# Exploring an antibody interface with an Rrf2 family regulator

The target is an Rrf2 family transcriptional regulator from Alphaproteobacteria.

Target sequence: MRLSLHSDYALRILMALAATGRQMSVEEIAGQYGISRNHLAKVAQRLQALGYVSAQRGRGGGLTLARGADDVGVGTVVRQFENLEGLVECMDPATSTCPVCGGCGLQNALGGALAAFLAHLDGYTLTDLVPQPSRFRTLLGVA

Starting antibody Fv, numbered sequentially along each chain: VH: QITLKESGPTLVKPTQTLTLTCTFSGFSLTTVDLALSWIRQPPGKALEWLALIYWKNRKVNNPSLKSRLTVTKDTSKNQVVLTMTNMDPVDTATYYCARQTELNVLDYWGQGTLVTVSS VL: DIQMTQSPSSLSTSVGDRVTITCRASQGIYSQVAWYQQKPGKAPKLLIYEASKLQSGVASRFSGSGSGTDFTFTISSLQPEDVATYFCQQTMEQLLTFGQGTKLEIK

Co-folded model of the target and the binder:
Amino acid sequence: MRLSLHSDYALRILMALAATGRQMSVEEIAGQYGISRNHLAKVAQRLQALGYVSAQRGRGGGLTLARGADDVGVGTVVRQFENLEGLVECMDPATSTCPVCGGCGLQNALGGALAAFLAHLDGYTLTDLVPQPSRFRTLLGVA
Amino acid sequence: QITLKESGPTLVKPTQTLTLTCTFSGFSLTTVDLALSWIRQPPGKALEWLALIYWKNRKVNNPSLKSRLTVTKDTSKNQVVLTMTNMDPVDTATYYCARQTELNVLDYWGQGTLVTVSS
Amino acid sequence: DIQMTQSPSSLSTSVGDRVTITCRASQGIYSQVAWYQQKPGKAPKLLIYEASKLQSGVASRFSGSGSGTDFTFTISSLQPEDVATYFCQQTMEQLLTFGQGTKLEIK
């Protein structure tokens, strides 16, 4: 099981901003992580639309956190950037061809596991993901 | 034996701030995935969830009450404190604290404390 | 947020009768429902979690079923001590929401 590229990038942007406490451009963040600038820019636009970051356009522009890191719930970000429906074929009613759908316990078992996964992440804030900001900055190669 | 008990004023004037303390025993709020929730119930009406605080100190408030609510904890004293600002007569209710499990169920509740808001 | 709509709002029946209360979620929540009993003047008591799992120490005449959006709570044979208000709660999200409650009385 793997988080989508969008959830991964959303959390990476947020962690970099939390660790530095300053404005960072999409180019700087993408460069230090070694990831696609275009994909990161799309995720940044969605983070701004959801109220997690503020974007300043133009020359010398960039991103800053729009919320305190203690007010950013990790489980909430994951829900907003993941498609958590249809974990298996029978959980997606638009595409299910499972002949035992509605007669087996797999859907309820996976639904419960998903609920537990999200409930665990709901206890975490962005601050918890960057417990040592100076070490994080060193590893990422930023000031 | 798990117990929870709410304490604080039972009468509050409009505009004042309410402070309630939940004192609990038989468990620690440092256990992974546990939270403590505050719930209220106006006389004869439905339950309304107010706020919670997790084992890692993440706090969540009911959006309908916005910034009126503050929740804090002191794990060394087994206490959680709810503060609610700008009280109004419509806030008259029985206030409960309850233990929230990793399954988001409220398995143990305090006995509740009735808070009346009037001049 | 996830709204829980409970029915009926009140119910009057006889000792020994089968009681059925329903709860509908505004979106799919798998089996993530809990049911509570609240006797007059008392705090709520957890009876059922994950739609159908009986809490330890709860009488076997209480049961629950359902998944997705539609959930049912059943008392197989009503006893005098079951006079209470019953309500459901979604457990899928941390912003907890409750049904409005069903007041159960004996004729």
């Amino acid at each position: 099981m793997r988080l989508s590229l969008h959830s991964d990038y959303a959390l990476r942007i947020l962690m970099a901003l939390a660790a530095t406490g300053r404005q960072m451009s999409v180019e700087e963040i993408a460069g230090q992580y070694g990831i696609s600038r275009n994909h990161l820019a799309k995720v940044a636009q969605r983070l701004q639309a959801l109220g997690y970051v503020s974007a300043q356009r133009g020359r010398g522009g960039g991103l800053t956190l729009a919320r305190g890191a203690d007010d950013v719930g990790v489980g909430t970000v994951v829900r907003q950037f993941e498609n958590l429906e249809g974990l298996v074929e029978c959980m997606d009613p638009a595409t299910s061809t499972c002949p035992v759908c509605g007669g087996c316990g797999l859907q309820n078992a996976l639904g419960g596991a998903l609920a537990a996964f999200l409930a665990h992440l709901d206890g975490y804030t962005l601050t918890d993901l960057v417990p040592q900001p100076s070490r994080f900055r060193t590893l990422l190669g930023v000031a | 034996q798990i117990t929870l008990k709410e304490s604080g004023p039972t009468l509050v004037k409009p505009t004042q701030t309410l402070t309630l303390t939940c004192t609990f025993s038989g468990f620690s709020l440092t256990t992974v995935d546990l939270a403590l929730s505050w719930i209220r119930q106006p006389p004869g009406k439905a339950l309304e969830w107010l706020a919670l605080i997790y084992w890692k100190n993440r706090k969540v408030n009911n959006p309908s009450l916005k910034s009126r609510l503050t929740v804090t904890k002191d794990t060394s004293k087994n206490q959680v404190v709810l503060t609610m600002t700008n009280m109004d007569p419509v806030d008259t209710a029985t206030y409960y604290c309850a233990r929230q499990t990793e399954l988001n169920v409220l398995d143990y509740w305090g006995q509740g404390t009735l808070v009346t808001v009037s001049s | 947020d996830i709204q829980m709509t409970q029915s009926p709002s009140s119910l009057s029946t006889s000792v020994g009768d089968r009681v059925t209360i329903t709860c509908r979620a505004s979106q799919g929540i798998y089996s993530q429902v809990a049911w509570y009993q609240q006797k007059p003047g008392k705090a709520p008591k957890l009876l059922i979690y994950e739609a159908s799992k009986l809490q330890s120490g709860v009488a076997s005449r209480f049961s629950g079923s359902g998944s997705g959006t539609d959930f049912t709570f059943t008392i197989s044979s009503l006893q005098p001590e079951d006079v209470a208000t019953y309500f459901c709660q979604q457990t899928m999200e941390q912003l907890l929401t409750f049904g409005q409650g069903t007041k159960l009385e004996i004729k």

All structures here are predictions, and every effect on binding is judged from them rather than measured.

## 1. Heavy D33N

What happens when D33N removes a negative charge from heavy CDR1? The variant ranks about the same as the start. Asp and Asn both lie against target His120 and hydrogen-bond to it, which suggests that the charge is dispensable. Heavy Asp33 stays.

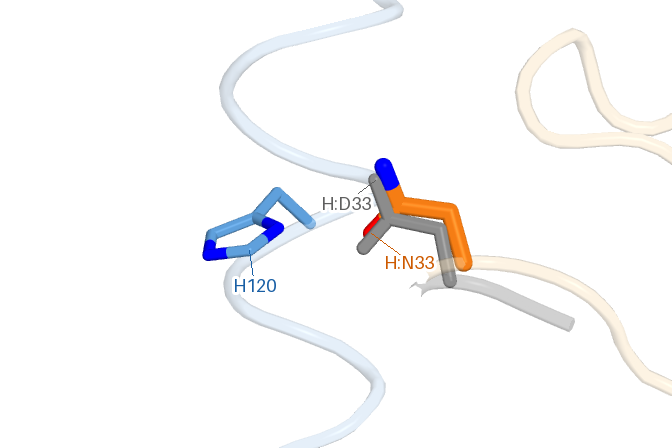
Heavy D33N beside target His120, with the old side chain in gray, the new one in orange and the target in blue. The close-ups each come from a single predicted structure, whose polar contacts are dashed; the text goes by what most predictions agree on, which may be fewer bonds.

## 2. Light S31Q

Does lengthening a polar side chain in light CDR1 with S31Q make a difference? The ranking hardly moves. Light Ser31 touches target Asn108, and Gln adds a hydrogen bond to that residue's backbone. The extra bond brings no evident gain, so Ser is kept.

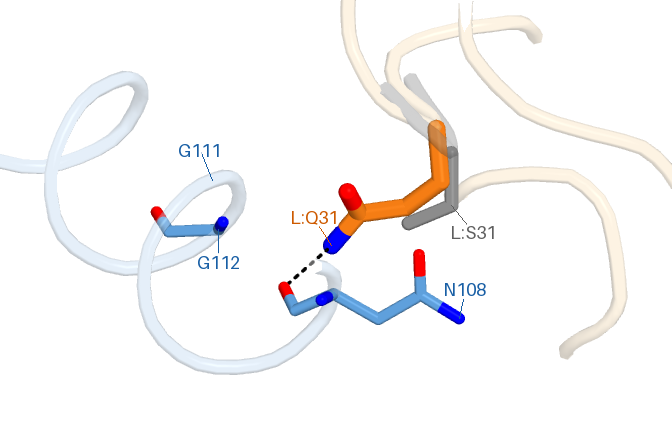
Light S31Q with target Asn108, Gly111 and Gly112.

## 3. Light Q32S

What about shortening the next light-chain residue with Q32S? This variant ranks far lower. Light Gln32 rests on Ala115 in a target helix, whereas with Ser the antibody cannot be placed reliably. Ser is also polar, but may be too short to cover this spot.

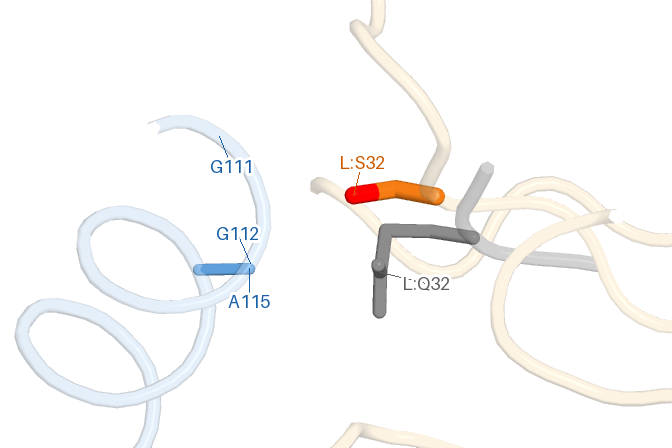
Light Q32S with target Gly111, Gly112 and Ala115.

## 4. Light M92W

How does light CDR3 respond to the large aromatic ring of M92W? The variant ranks higher and becomes the best design so far. Light Met92 touches only target Ala115. Trp also reaches target Leu84, Leu114 and Leu118, and its backbone hydrogen-bonds to target Arg79. Elsewhere, light Ser31 gains a hydrogen bond to target Asn108.

The broad indole ring probably covers this leucine-rich patch more fully than slender Met can. M92W is carried forward.

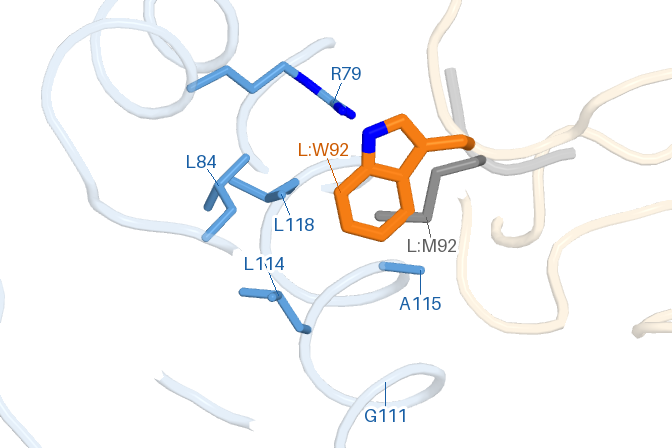
Light M92W with target Arg79, Leu84, Leu114, Ala115 and Leu118.

## 5. Light Q94R

What does Q94R do by adding a positive charge to light CDR3? It ranks far below the best design so far. Light Gln94 sits against target Asp122, so a salt bridge might seem likely, yet no dependable complex emerges. The bulk of Arg, or repulsion from nearby target Arg79, could be responsible.

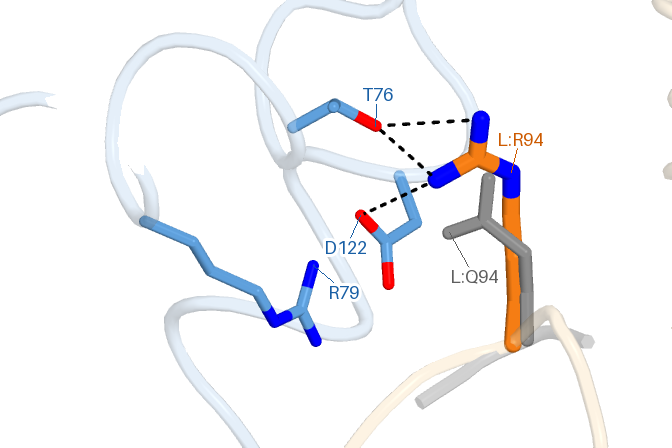
Light Q94R with target Thr76, Arg79 and Asp122.

## 6. Heavy V105I

Does the extra carbon of V105I matter in heavy CDR3? The ranking is essentially unchanged. Neither Val nor Ile makes consistent contact with the target, so the added bulk presumably has nothing to act on. Heavy Val105 remains.

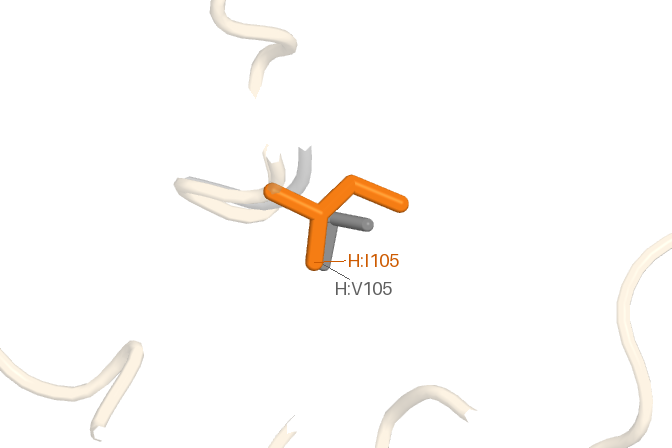
Heavy V105I, with no target residue near enough to be drawn.

## 7. Heavy Y54T

What follows when Y54T trades a ring in heavy CDR2 for a small, branched side chain? The design ranks much lower. Heavy Tyr54 lies over target Asp122 and Gly123, and with Thr the binding arrangement becomes uncertain. Glycine leaves the helix backbone exposed, offering a surface that a flat ring probably covers better.

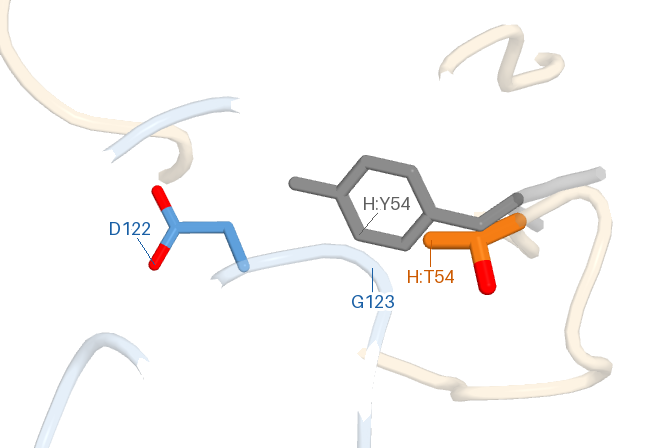
Heavy Y54T with target Asp122 and Gly123.

## 8. Heavy K56Y

How does adding a ring to the same heavy-chain loop with K56Y turn out? It ranks far lower. Heavy Lys56 meets target Tyr124 and Asp128, while the Tyr variant yields no trustworthy placement. Lys plausibly suits both neighbours, offering a flexible hydrocarbon stem to the ring and a positive charge near the acid.

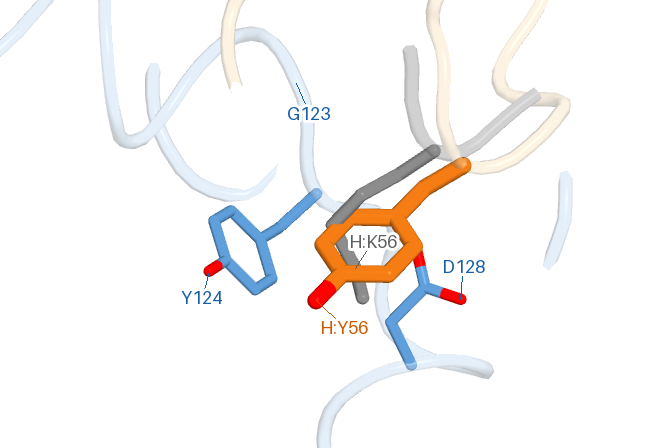
Heavy K56Y with target Gly123, Tyr124 and Asp128.

## 9. Heavy Y54N

Can an amide stand in for the heavy CDR2 tyrosine through Y54N? The variant falls far down the ranking. The model no longer settles on a complex, so the contacts of heavy Tyr54 with target Asp122 and Gly123 have no clear replacement. Both Asn and Thr can form hydrogen bonds, which points to the ring as the missing feature.

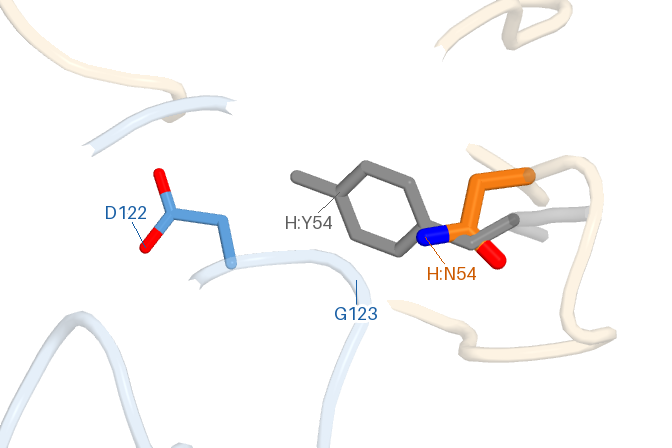
Heavy Y54N with target Asp122 and Gly123.

## 10. Heavy D33E

What if D33E keeps the charge in heavy CDR1 but extends its reach? The result ranks much lower. Like Asp, Glu touches target His120 and hydrogen-bonds to it, so the contacts do not explain the drop. Since Asn is tolerated, length may count for more than charge here.

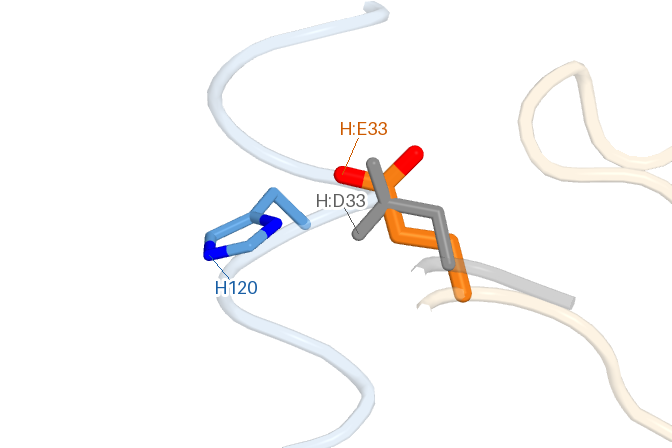
Heavy D33E with target His120.

## 11. Heavy W55N

Where does W55N, a small polar substitution in heavy CDR2, leave the design? It ranks far beneath the best design so far. Heavy Trp55 spans target His120, Gly123 and Tyr124, but Asn gives no convincing docking. The indole probably fills the space above the glycine, between the two target rings.

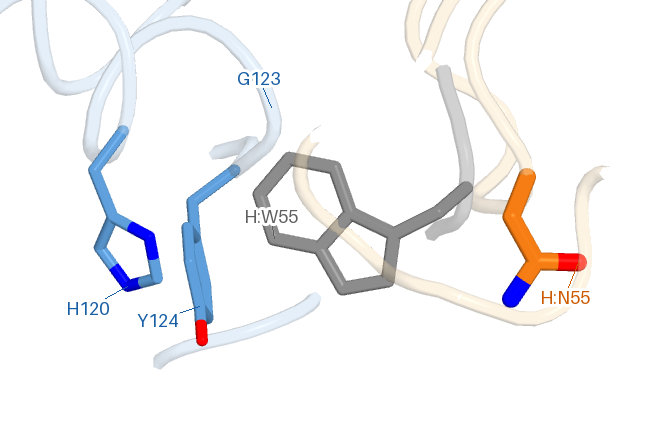
Heavy W55N with target His120, Gly123 and Tyr124.

## 12. Light Y30A

What comes of trimming a light CDR1 side chain to a methyl group with Y30A? The variant ranks lower. Light Tyr30 touches target Gly111 and hydrogen-bonds to the backbone of target Leu84. Ala keeps only the Gly111 contact, and light Trp92 also loses touch with target Leu118. The tyrosine may therefore both anchor its own loop and help position the tryptophan.

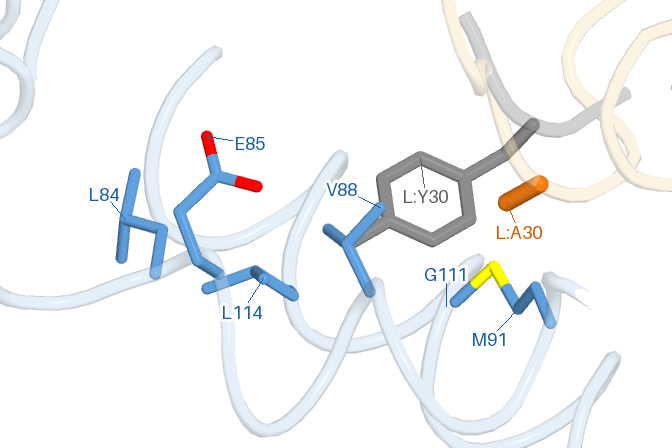
Light Y30A with target Leu84, Met91, Gly111 and Leu114.

## 13. Light W92I

How does a branched hydrophobic residue compare in light CDR3, as in W92I? It ranks lower. The backbone hydrogen bond to target Arg79 survives, but Ile loses the contacts that Trp makes with target Leu84, Leu114, Ala115 and Leu118. This supports the idea that light Trp92 contributes through its broad nonpolar surface.

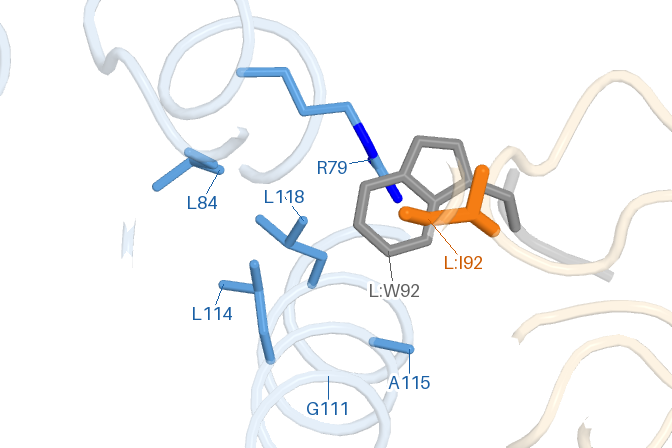
Light W92I with target Arg79, Leu84, Leu114, Ala115 and Leu118.

## 14. Heavy V32S

Does making heavy CDR1 more polar with V32S shift the ranking? It moves lower. Heavy Val32 only grazes target His120, and Ser makes no lasting contact. So small a change in contacts hardly explains the result, though Val might help shape the loop that presents heavy Asp33.

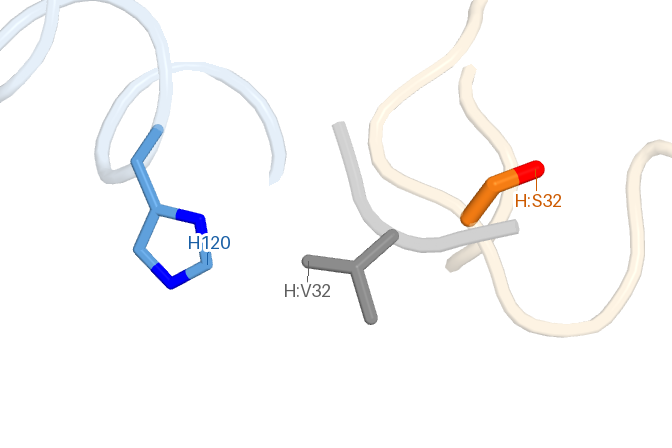
Heavy V32S with target His120.

## 15. Heavy W55H

Can a smaller aromatic ring serve in heavy CDR2 through W55H? This variant ranks far lower. The fit of heavy Trp55 against target His120, Gly123 and Tyr124 gives way to an unreliable prediction. Taken with the Asn result, this suggests that the site needs the size and hydrophobicity of Trp.

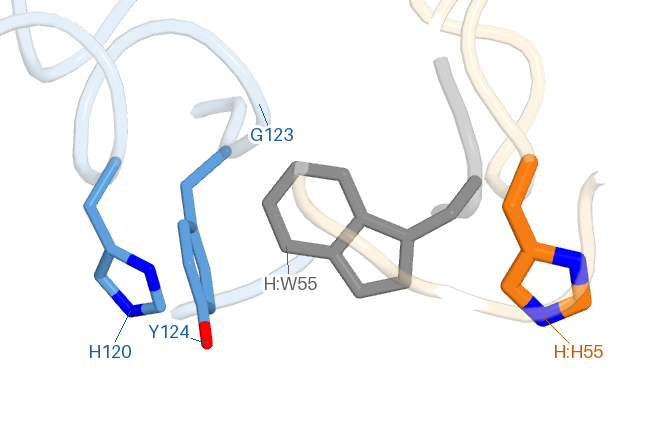
Heavy W55H with target His120, Gly123 and Tyr124.

## 16. Light Y30L

What is the effect of Y30L, which puts an aliphatic side chain in light CDR1? The ranking drops steeply. Leu lacks the hydroxyl that light Tyr30 can offer the backbone of target Leu84, and the antibody's position is left in doubt. Ala lacks it too but costs less, so branched Leu may also fit awkwardly near target Gly111.

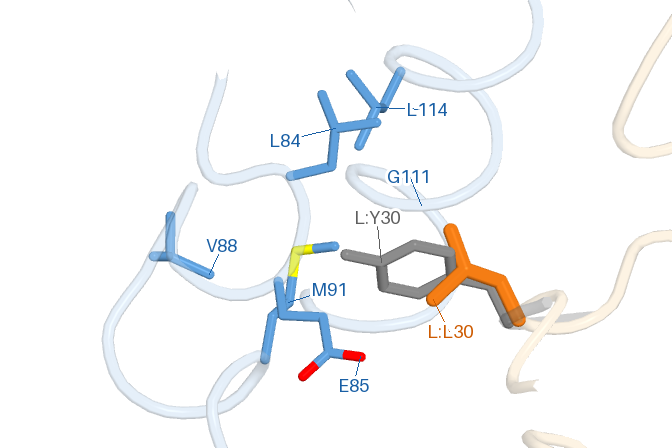
Light Y30L with target Leu84, Met91, Gly111 and Leu114.

## 17. Light Q94P

How does light CDR3 take to the constrained backbone of Q94P? The variant ranks higher, and the substitution is kept. Pro rests against target Asp122 just as Gln does, so the contact alone does not explain the gain. Compact, uncharged Pro may steady the loop that carries light Trp92, at a position where long, charged Arg fares poorly.

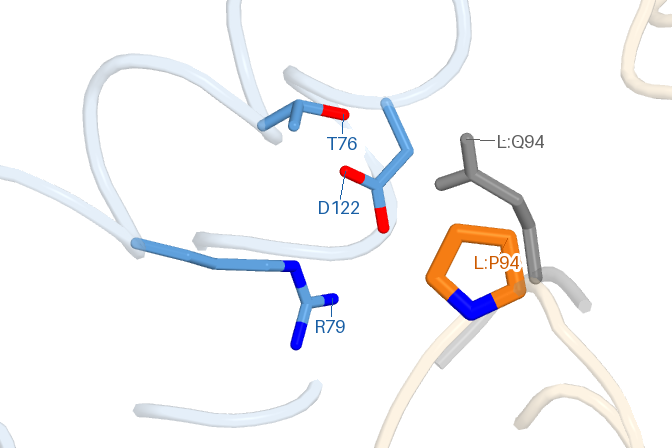
Light Q94P with target Thr76, Arg79 and Asp122.

## What the target wants from a binder

The best design overall carries light M92W+Q94P. It ranks far higher than the start, and its interface is predicted with moderate confidence.

Final sequence: VH: QITLKESGPTLVKPTQTLTLTCTFSGFSLTTVDLALSWIRQPPGKALEWLALIYWKNRKVNNPSLKSRLTVTKDTSKNQVVLTMTNMDPVDTATYYCARQTELNVLDYWGQGTLVTVSS VL: DIQMTQSPSSLSTSVGDRVTITCRASQGIYSQVAWYQQKPGKAPKLLIYEASKLQSGVASRFSGSGSGTDFTFTISSLQPEDVATYFCQQTWEPLLTFGQGTKLEIK

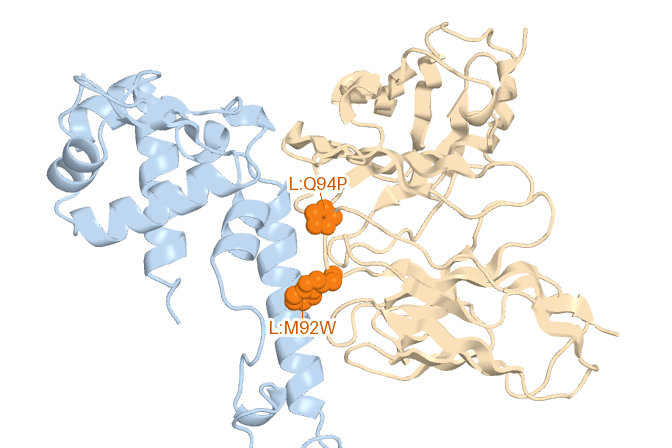
The whole final complex, with the target in pale blue, the binder in pale orange and the side chains that differ from the start as orange spheres.

On the light chain, the predictions favor a broad aromatic residue, Trp92, over target Leu84, Leu114, Ala115 and Leu118, with compact Pro94 beside target Asp122. They also favor light Tyr30 for reaching the backbone of target Leu84, and light Gln32 against target Ala115. Light position 31 accepts either Ser or Gln next to target Asn108.

On the heavy chain, they favor the large rings of Tyr54 and Trp55 around target Gly123, flexible Lys56 by target Tyr124 and Asp128, and a short Asp or Asn at position 33 for target His120. Heavy Arg58 hydrogen-bonds to target Thr76 and the backbone of target Asp122, although no variant tests its importance.

The predictions argue against shrinking any of these aromatic residues, shortening light Gln32 or lengthening heavy Asp33. They likewise disfavor Arg at light 94, Tyr at heavy 56 and Ser at heavy 32. Overall, they favor broad rings laid over the small residues and neighbouring leucines of the target helix, flanked by polar side chains of suitable length.